The target is a DUF1654 domain-containing protein from Pseudomonas.

Target sequence: MPSPAFTTSKPSSSYESAGRRLQALIAAPSVQKVQAVTVARLDHESPEDWQRLLDEIGETSGVRVETLEGGTVRIGWREYCDA

Starting minibinder sequence: SRFWALFFILQEVVYEGPRALEELRNPDSPLYKMVRRYSRRYGVDEREVRRALRRAVRGEISMEEAARIASRLFGLPEDDEETLVEIVRARLAR

Backbone model:
């Protein structure tokens, strides 16, 4: 009989759940109007998974990831193109 | 990543709505350039990607089906394909 007091099930990864949260933030209409979002890692999100997620997003051409003072991050994904 | 590249393409198409049709024909438009850049980066035929997106904007197929087609063109695993379909469905379902 498994011990229910110490059994904590977390079937989805910290990386996947942080990614879904970020996807939802980016999809917000006010964010889409500006083409940028400012976001911070939540305390329960793995710092390693968070950085991996940011690295993956930043590898996307035309996307900028900027670390701000205080540890928040600004993600901007389409630069204005006038050429 | 292939996932985020396609995520941004699909979000742009949904955001632009009917205007996406003109943008997908105009090589100087930001959407056209985005599709070309990401398709070339991942070795994908950009013409097939644009065709699927245009069909969805014209209503010939659903945006969900276009997301599936584009995901398969980009070689995304099945879980990532379903995630993009869910995102598109949520945006279109109000």
């Amino acid at each position: 009989m498994p011990s229910p007091a110490f059994t904590t099930s977390k079937p989805s990864s910290s990386y996947e759940s942080a990614g879904r949260r970020l996807q939802a933030l980016i999809a917000a209409p006010s964010v889409q109007k500006v083409q940028a979002v400012t976001v911070a890692r939540l305390d329960h999100e793995s710092p390693e998974d968070w950085q991996r997620l940011l690295d993956e997003i930043g590898e996307t051409s035309g996307v900028r990831v900027e670390t701000l003072e205080g540890g928040t991050v600004r993600i901007g994904w389409r630069e204005y193109c006038d050429a | 990543s292939r996932f985020w590249a396609l995520f941004f393409i699909l979000q742009e198409v949904v955001y632009e709505g009917p205007r996406a049709l003109e943008e997908l024909r105009n090589p100087d438009s930001p959407l056209y350039k985005m599709v070309r850049r990401y398709s070339r980066r991942y070795g994908v035929d950009e013409r097939e990607v644009r065709r699927a997106l245009r069909r969805a904007v014209r209503g010939e197929i659903s945006m969900e089906e276009a997301a599936r087609i584009a995901s398969r063109l980009f070689g995304l695993p099945e879980d990532d394909e379903e995630t993009l379909v869910e995102i598109v469905r949520a945006r279109l379902a109000r």

All structures here are modeled, and every effect on binding is an estimate that has not been tested experimentally.

Step 1. In the starting binder, Q11 grazes the target's A27 and Q32, and Y15 rests against Q32. How would Q11M+Y15Q change the interaction with the target?

Result: It is predicted to strengthen it greatly, and this variant becomes the template, the best design so far on which further substitutions are made. M11 settles against target A27 and Q32, while Q15 stays on Q32 and hydrogen-bonds to the backbone of P29. Methionine may suit the nonpolar A27 better than glutamine does, but either substitution could account for the gain.

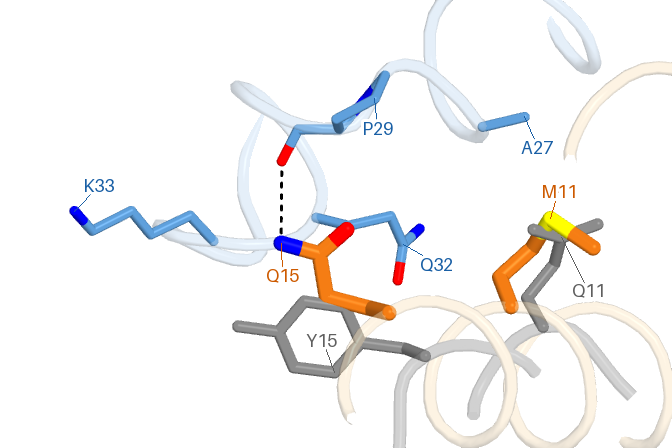
Q11M+Y15Q beside target A27, P29, Q32 and K33, with old side chains gray, new ones orange and target residues blue. Dashes in these pictures mark polar contacts in a single prediction; the text follows the consensus of the predictions, so the two can differ.

Step 2. Binder F7 lies against target Q23, I26 and A27, while binder Y38 contacts T60 and S61 and hydrogen-bonds to the S61 backbone. What does F7L+Y38K do to binding?

Result: It sharply weakens predicted binding, so the template stays. The variant cannot be placed reliably on the target, leaving its contacts unknown. Losing two aromatic rings may remove too much packing surface.

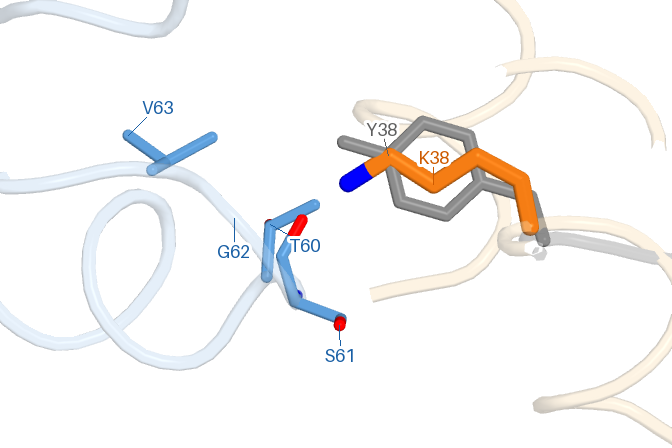
Y38K, overlaid on the template's pose, with target T60, S61, G62 and V63.

Step 3. Binder R36 has no stable contact with the target, and its neighbor R37 leans on target S61. Assume R36A+R37K is introduced. Is binding predicted to drop?

Result: Yes, it is predicted to drop, and the pair is set aside. A36 also lacks a stable contact, and K37 hydrogen-bonds to the backbone of target E59. The binder shifts and its F7 leaves target A27, which may contribute to the loss.

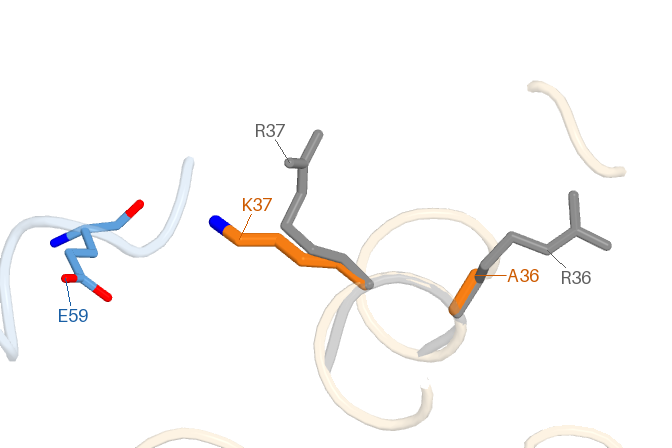
R36A+R37K near target E59, with the old binder overlaid on the new pose.

Step 4. Binder Y38, on helix 3, lies over target T60 and S61 and hydrogen-bonds to the S61 backbone. After Y38N, how well does this binder bind?

Result: Probably far better than before, according to the model, and Y38N joins the template. N38 keeps both the packing and the hydrogen bond at target S61. Binder S1 gains hydrogen bonds to target E56 and E59, and binder R41 to the E59 backbone. The smaller side chain plausibly lets these neighbors settle closer.

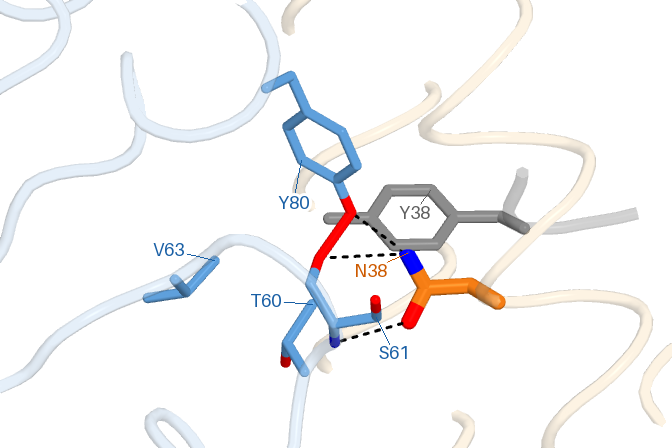
Y38N with target T60, S61, V63 and Y80.

Step 5. Binder I87, on helix 6, sits against target Q23. How would I87Y change the interaction?

Result: It is expected to weaken it greatly, so I87 stays. Y87 contacts target A27 instead of Q23. Binder R91 loses its hold on target A27 and P29, and binder E12 its hydrogen bond to Q35. The bulkier ring seems to displace R91, at a cost that new contacts from binder S1 and M11 do not repay.

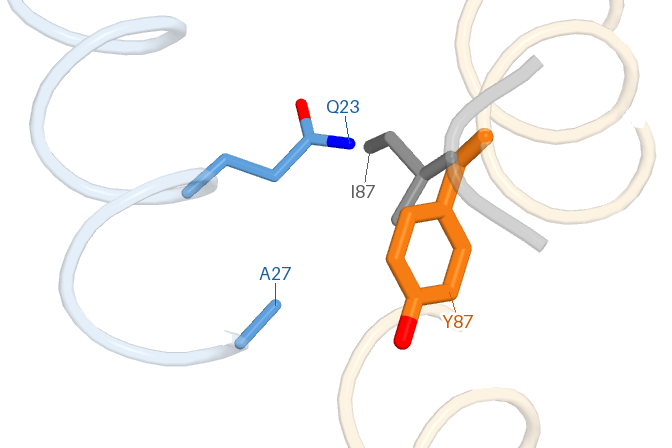
I87Y with target Q23 and A27.

Step 6. The backbone of binder S1 hydrogen-bonds to target E56 and E59, and binder M11 touches A27 and Q32. What does S1R+M11Y do to binding?

Result: Predicted binding falls steeply, and neither substitution is kept. No dependable bound arrangement emerges. A rigid tyrosine may not fit where flexible methionine does, or arginine may disturb the start of the chain.

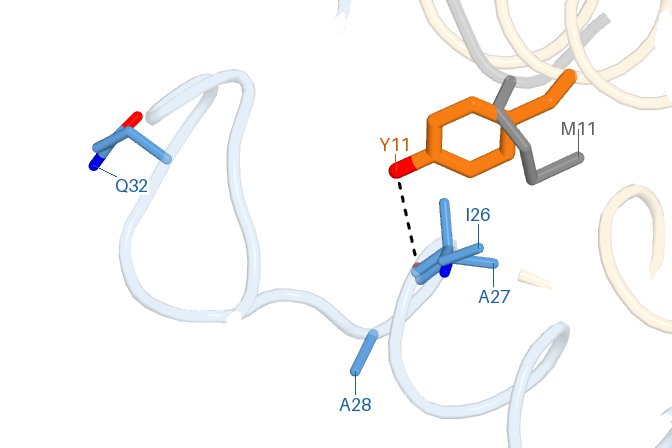
M11Y with target I26, A27, A28 and Q32.

Step 7. Binder W4 nestles among target L22, Q23, E56 and I57, and binder Q15 touches Q32. Assume W4I+Q15W is introduced. Is binding predicted to drop?

Result: Yes, a large drop is predicted, and the template stands. I4 contacts target L22, Q23, I26 and I57, while W15 lands on a different patch, target R78, E79 and D82. The binder shifts, and its S1 loses the hydrogen bonds to target E56 and E59. Moving bulk from one end of helix 1 to the other may unseat it.

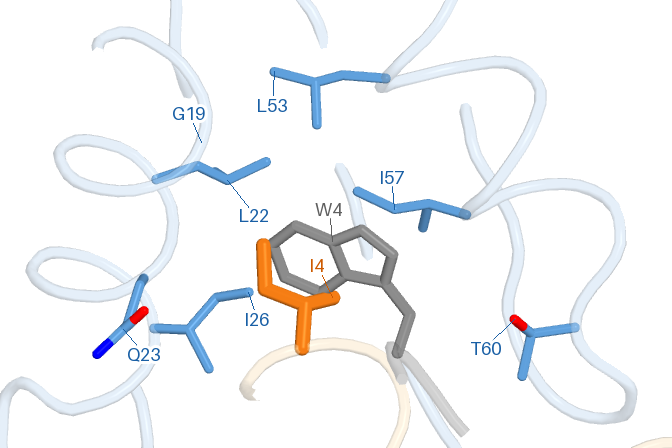
W4I with target residues including L22, Q23, I26 and I57.

Step 8. Binder F3 rests on target Q23, and binder Q15 on target Q32. After F3W+Q15M, how well does this binder bind?

Result: Probably less well, by prediction, so both are dropped. W3 only brushes target Q23, while M15 still contacts Q32. The larger ring may sit poorly, or a polar side chain may better suit the surroundings of Q32.

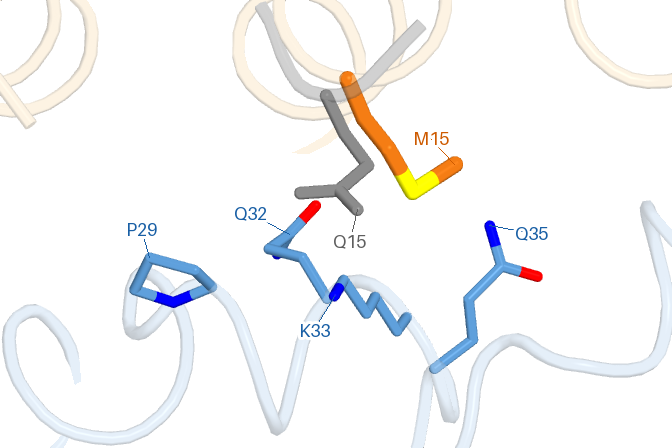
Q15M with target P29, Q32, K33 and Q35.

Step 9. Binder P30, on helix 3, makes no lasting contact with the target in this template. How would P30F change the interaction?

Result: It is predicted to strengthen it, and P30F is carried forward. F30 reaches target G62, W77 and R78. Binder E16 gains a salt bridge to R78, although binder R41 loses its bond to E59. The ring likely helps by covering surface that proline cannot reach.

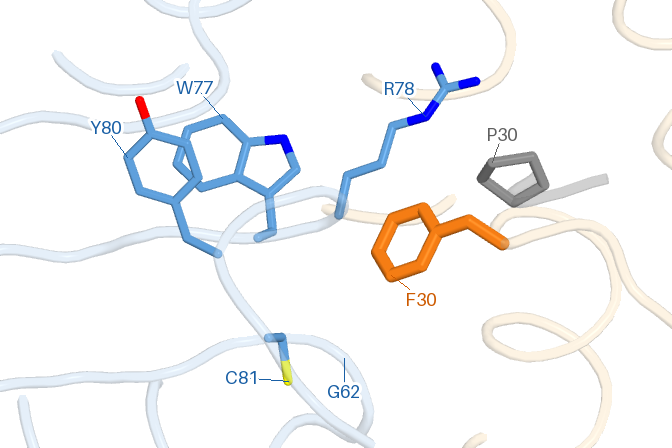
P30F with target G62, W77, R78, Y80 and C81.

Step 10. Binder F3 touches target Q23, and binder R37 touches target S61. What does F3A+R37N do to binding?

Result: Nothing notable; predicted binding holds steady, and the template is unchanged. N37 only skims target S61. Binder A3, W4 and F7 now meet target F6, and binder R41 regains the E59 backbone. Either the old side chains contribute little or these contacts compensate.

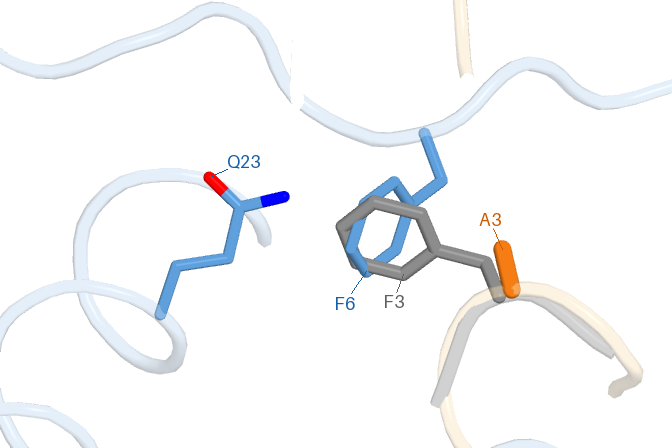
F3A with target F6 and Q23.

Step 11. Binder W4 contacts target L22, Q23, E56 and I57, and binder F7 covers Q23, I26 and A27. Assume W4L+F7M is introduced. Is binding predicted to drop?

Result: Yes, it is predicted to drop sharply, so both aromatics stay. L4 retains only target E56 and I57, and M7 only Q23 and I26. Binder S1 also loses its hydrogen bonds. Both replacements are hydrophobic, which suggests that size and shape matter at one or both positions.

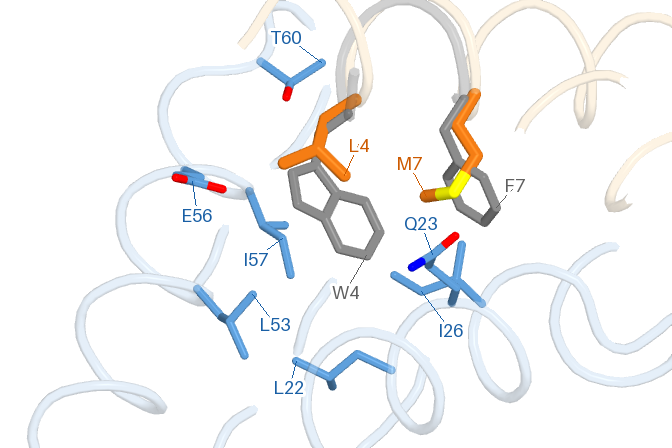
W4L+F7M with target residues including L22, Q23, I26, E56 and I57.

Step 12. Binder E12 hydrogen-bonds to target Q35 and forms a salt bridge with R78, while binder F30 covers G62, W77 and R78. After E12F+F30W, how well does this binder bind?

Result: Probably about as well as before, as modeled, and the template stays. F12 lies against target Q35 and R78, and W30 keeps W77 and R78 while hydrogen-bonding to the G62 backbone. These contacts may offset the salt bridges lost at binder positions 12 and 16.

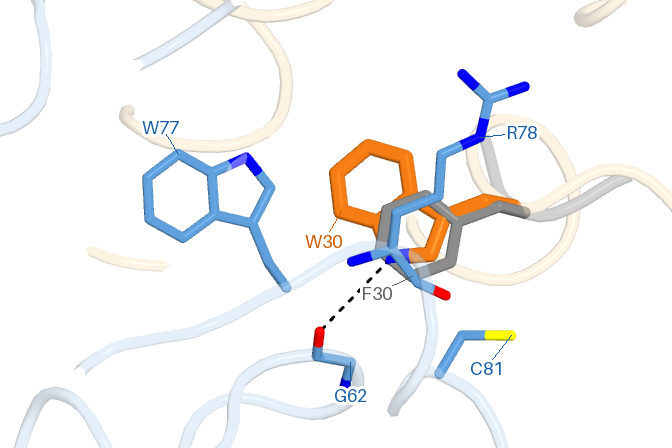
F30W with target G62, W77, R78 and C81.

Step 13. Binder E16 forms a salt bridge with target R78, and the binder's terminal R94 touches target P29. How would E16L+R94Q change the interaction?

Result: It is predicted to strengthen it, and both enter the template. L16 hardly reaches target R78, and Q94 remains on P29. The contacts do not explain the gain, though the E16 salt bridge appears dispensable.

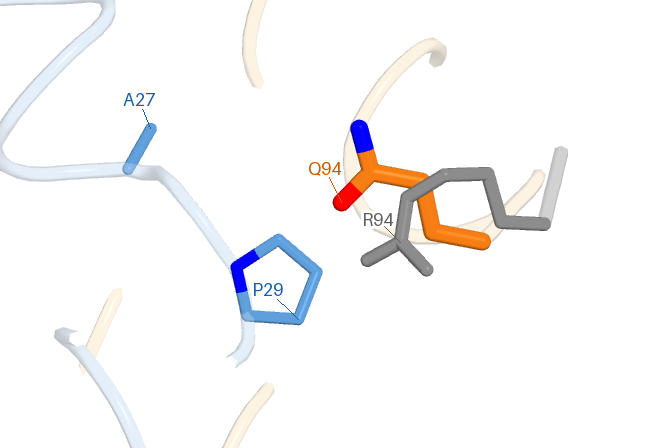
R94Q with target A27 and P29.

Step 14. In the current template, binder R41 hydrogen-bonds to the backbone of target E59. What does R41T do to binding?

Result: Computed binding stays about the same, and R41 is retained. T41 makes no consistent contact, while binder E12 picks up target W77. The hydrogen bond, which comes and goes among variants, probably adds little.

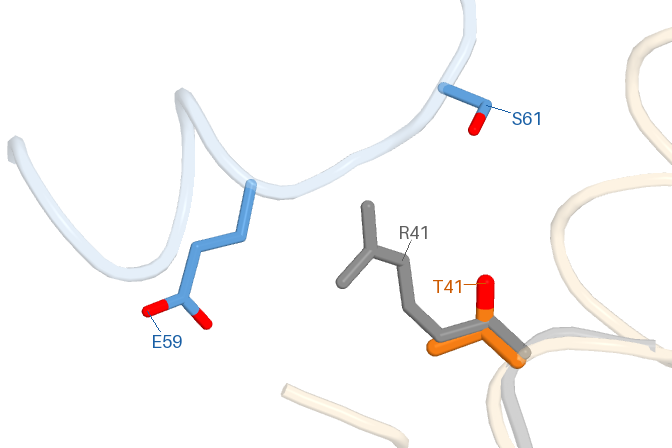
R41T with target E59 and S61.

Step 15. Binder S1 touches target E56 and shares a backbone hydrogen bond with it, while binder N38 touches target S61 and hydrogen-bonds to its backbone. Assume S1E+N38H is introduced. Is binding predicted to drop?

Result: Yes, the predicted loss is large, and the pair is discarded. E1 puts a negative charge near target E56. H38 keeps the S61 bond and extends onto target T60, much as tyrosine does. Charge repulsion, renewed bulk at position 38, or both could be responsible.

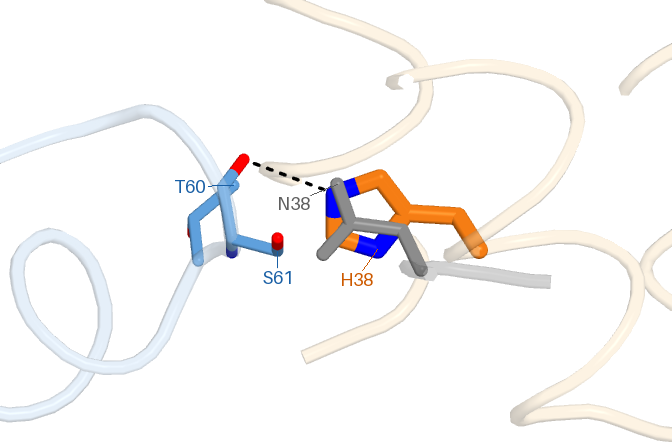
N38H with target T60 and S61.

Step 16. Binder R37 leans on target S61. After R37K alone, how well does this binder bind?

Result: It is expected to bind about as well, and the template keeps R37. K37 makes the same contact, as suits another long, positive side chain. This hints that the loss in step 3 involves R36A, although the template has since changed.

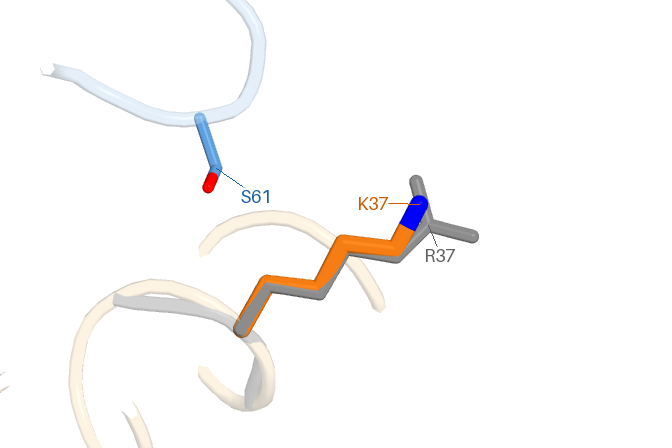
R37K with target S61.

Step 17. Binder A5 grazes target T60, and binder R41 hydrogen-bonds to the backbone of target E59. How would A5Y+R41K change the interaction?

Result: It is predicted to weaken it, so neither is adopted. K41 preserves the hydrogen bond. Y5 presses on target T60, while binder F8 loses T60 and binder R91 loses Q32. Since position 41 tolerates threonine, crowding by tyrosine is the likelier cause, though it is not tested alone.

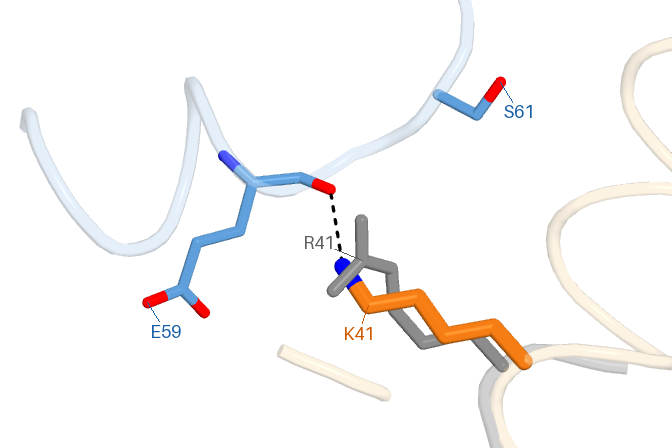
R41K with target E59 and S61.

Step 18. Binder F7 lies against target Q23 and I26. What does F7E do to binding?

Result: It greatly weakens predicted binding, and F7 stays. E7 makes only glancing contact with target Q23, I26 and A27, and binder F3 and R91 lose Q23 and Q32, respectively. A charged carboxylate is presumably a poor replacement for a ring beside the nonpolar I26.

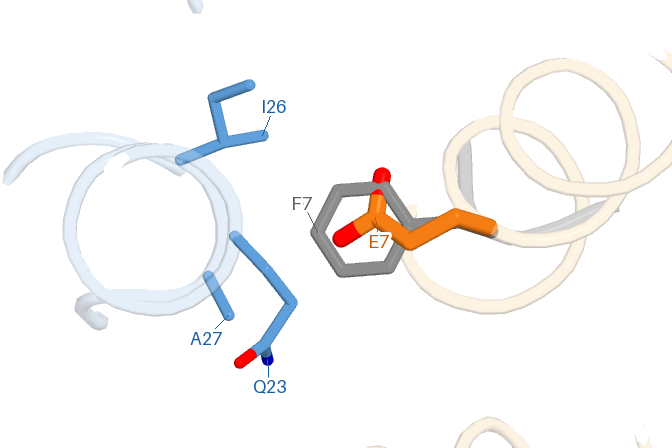
F7E with target Q23, I26 and A27.

The best design overall is the template from step 13, which carries Q11M+Y15Q+E16L+P30F+Y38N+R94Q and is predicted to bind far better than the start.

Final sequence: SRFWALFFILMEVVQLGPRALEELRNPDSFLYKMVRRNSRRYGVDEREVRRALRRAVRGEISMEEAARIASRLFGLPEDDEETLVEIVRARLAQ

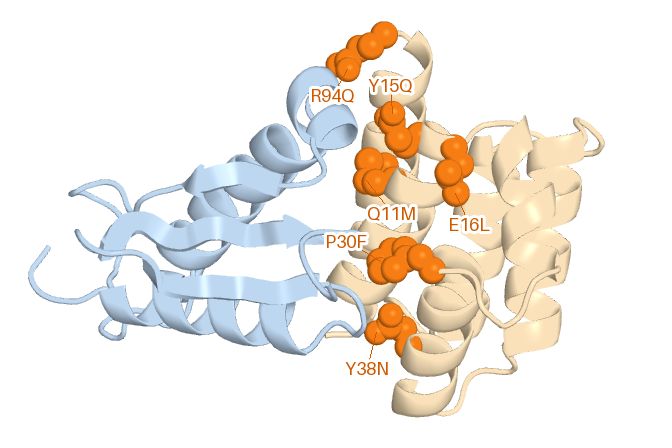
The whole final complex, with the target pale blue, the binder pale orange and side chains that differ from the start as orange spheres.

For this target, the predictions favor a large hydrophobic face on binder helix 1. That means W4 against target L22, Q23, E56 and I57, F7 against Q23 and I26, and F8 against I26, I57, T60, V63 and W77. The evidence is most direct for F7, since W4 changes only in pairs and F8 is never varied. Further along, flexible M11 and polar Q15 are favored together around target A27 and Q32.

On binder helix 3, the predictions favor an aromatic ring at position 30 to cover target G62, W77 and R78, and a compact asparagine at 38 to hydrogen-bond to the S61 backbone. On helix 6, they prefer isoleucine at 87 against target Q23. Binder positions 37 and 41 appear more tolerant, and L16 with Q94 is favored as a pair for unclear reasons.

The clearest things to avoid in the binder are a negative charge at position 7 and tyrosine at 38 or 87. Paired substitutions also caution against shrinking W4, placing tyrosine at 5 or 11, and putting an acidic residue at position 1 beside target E56.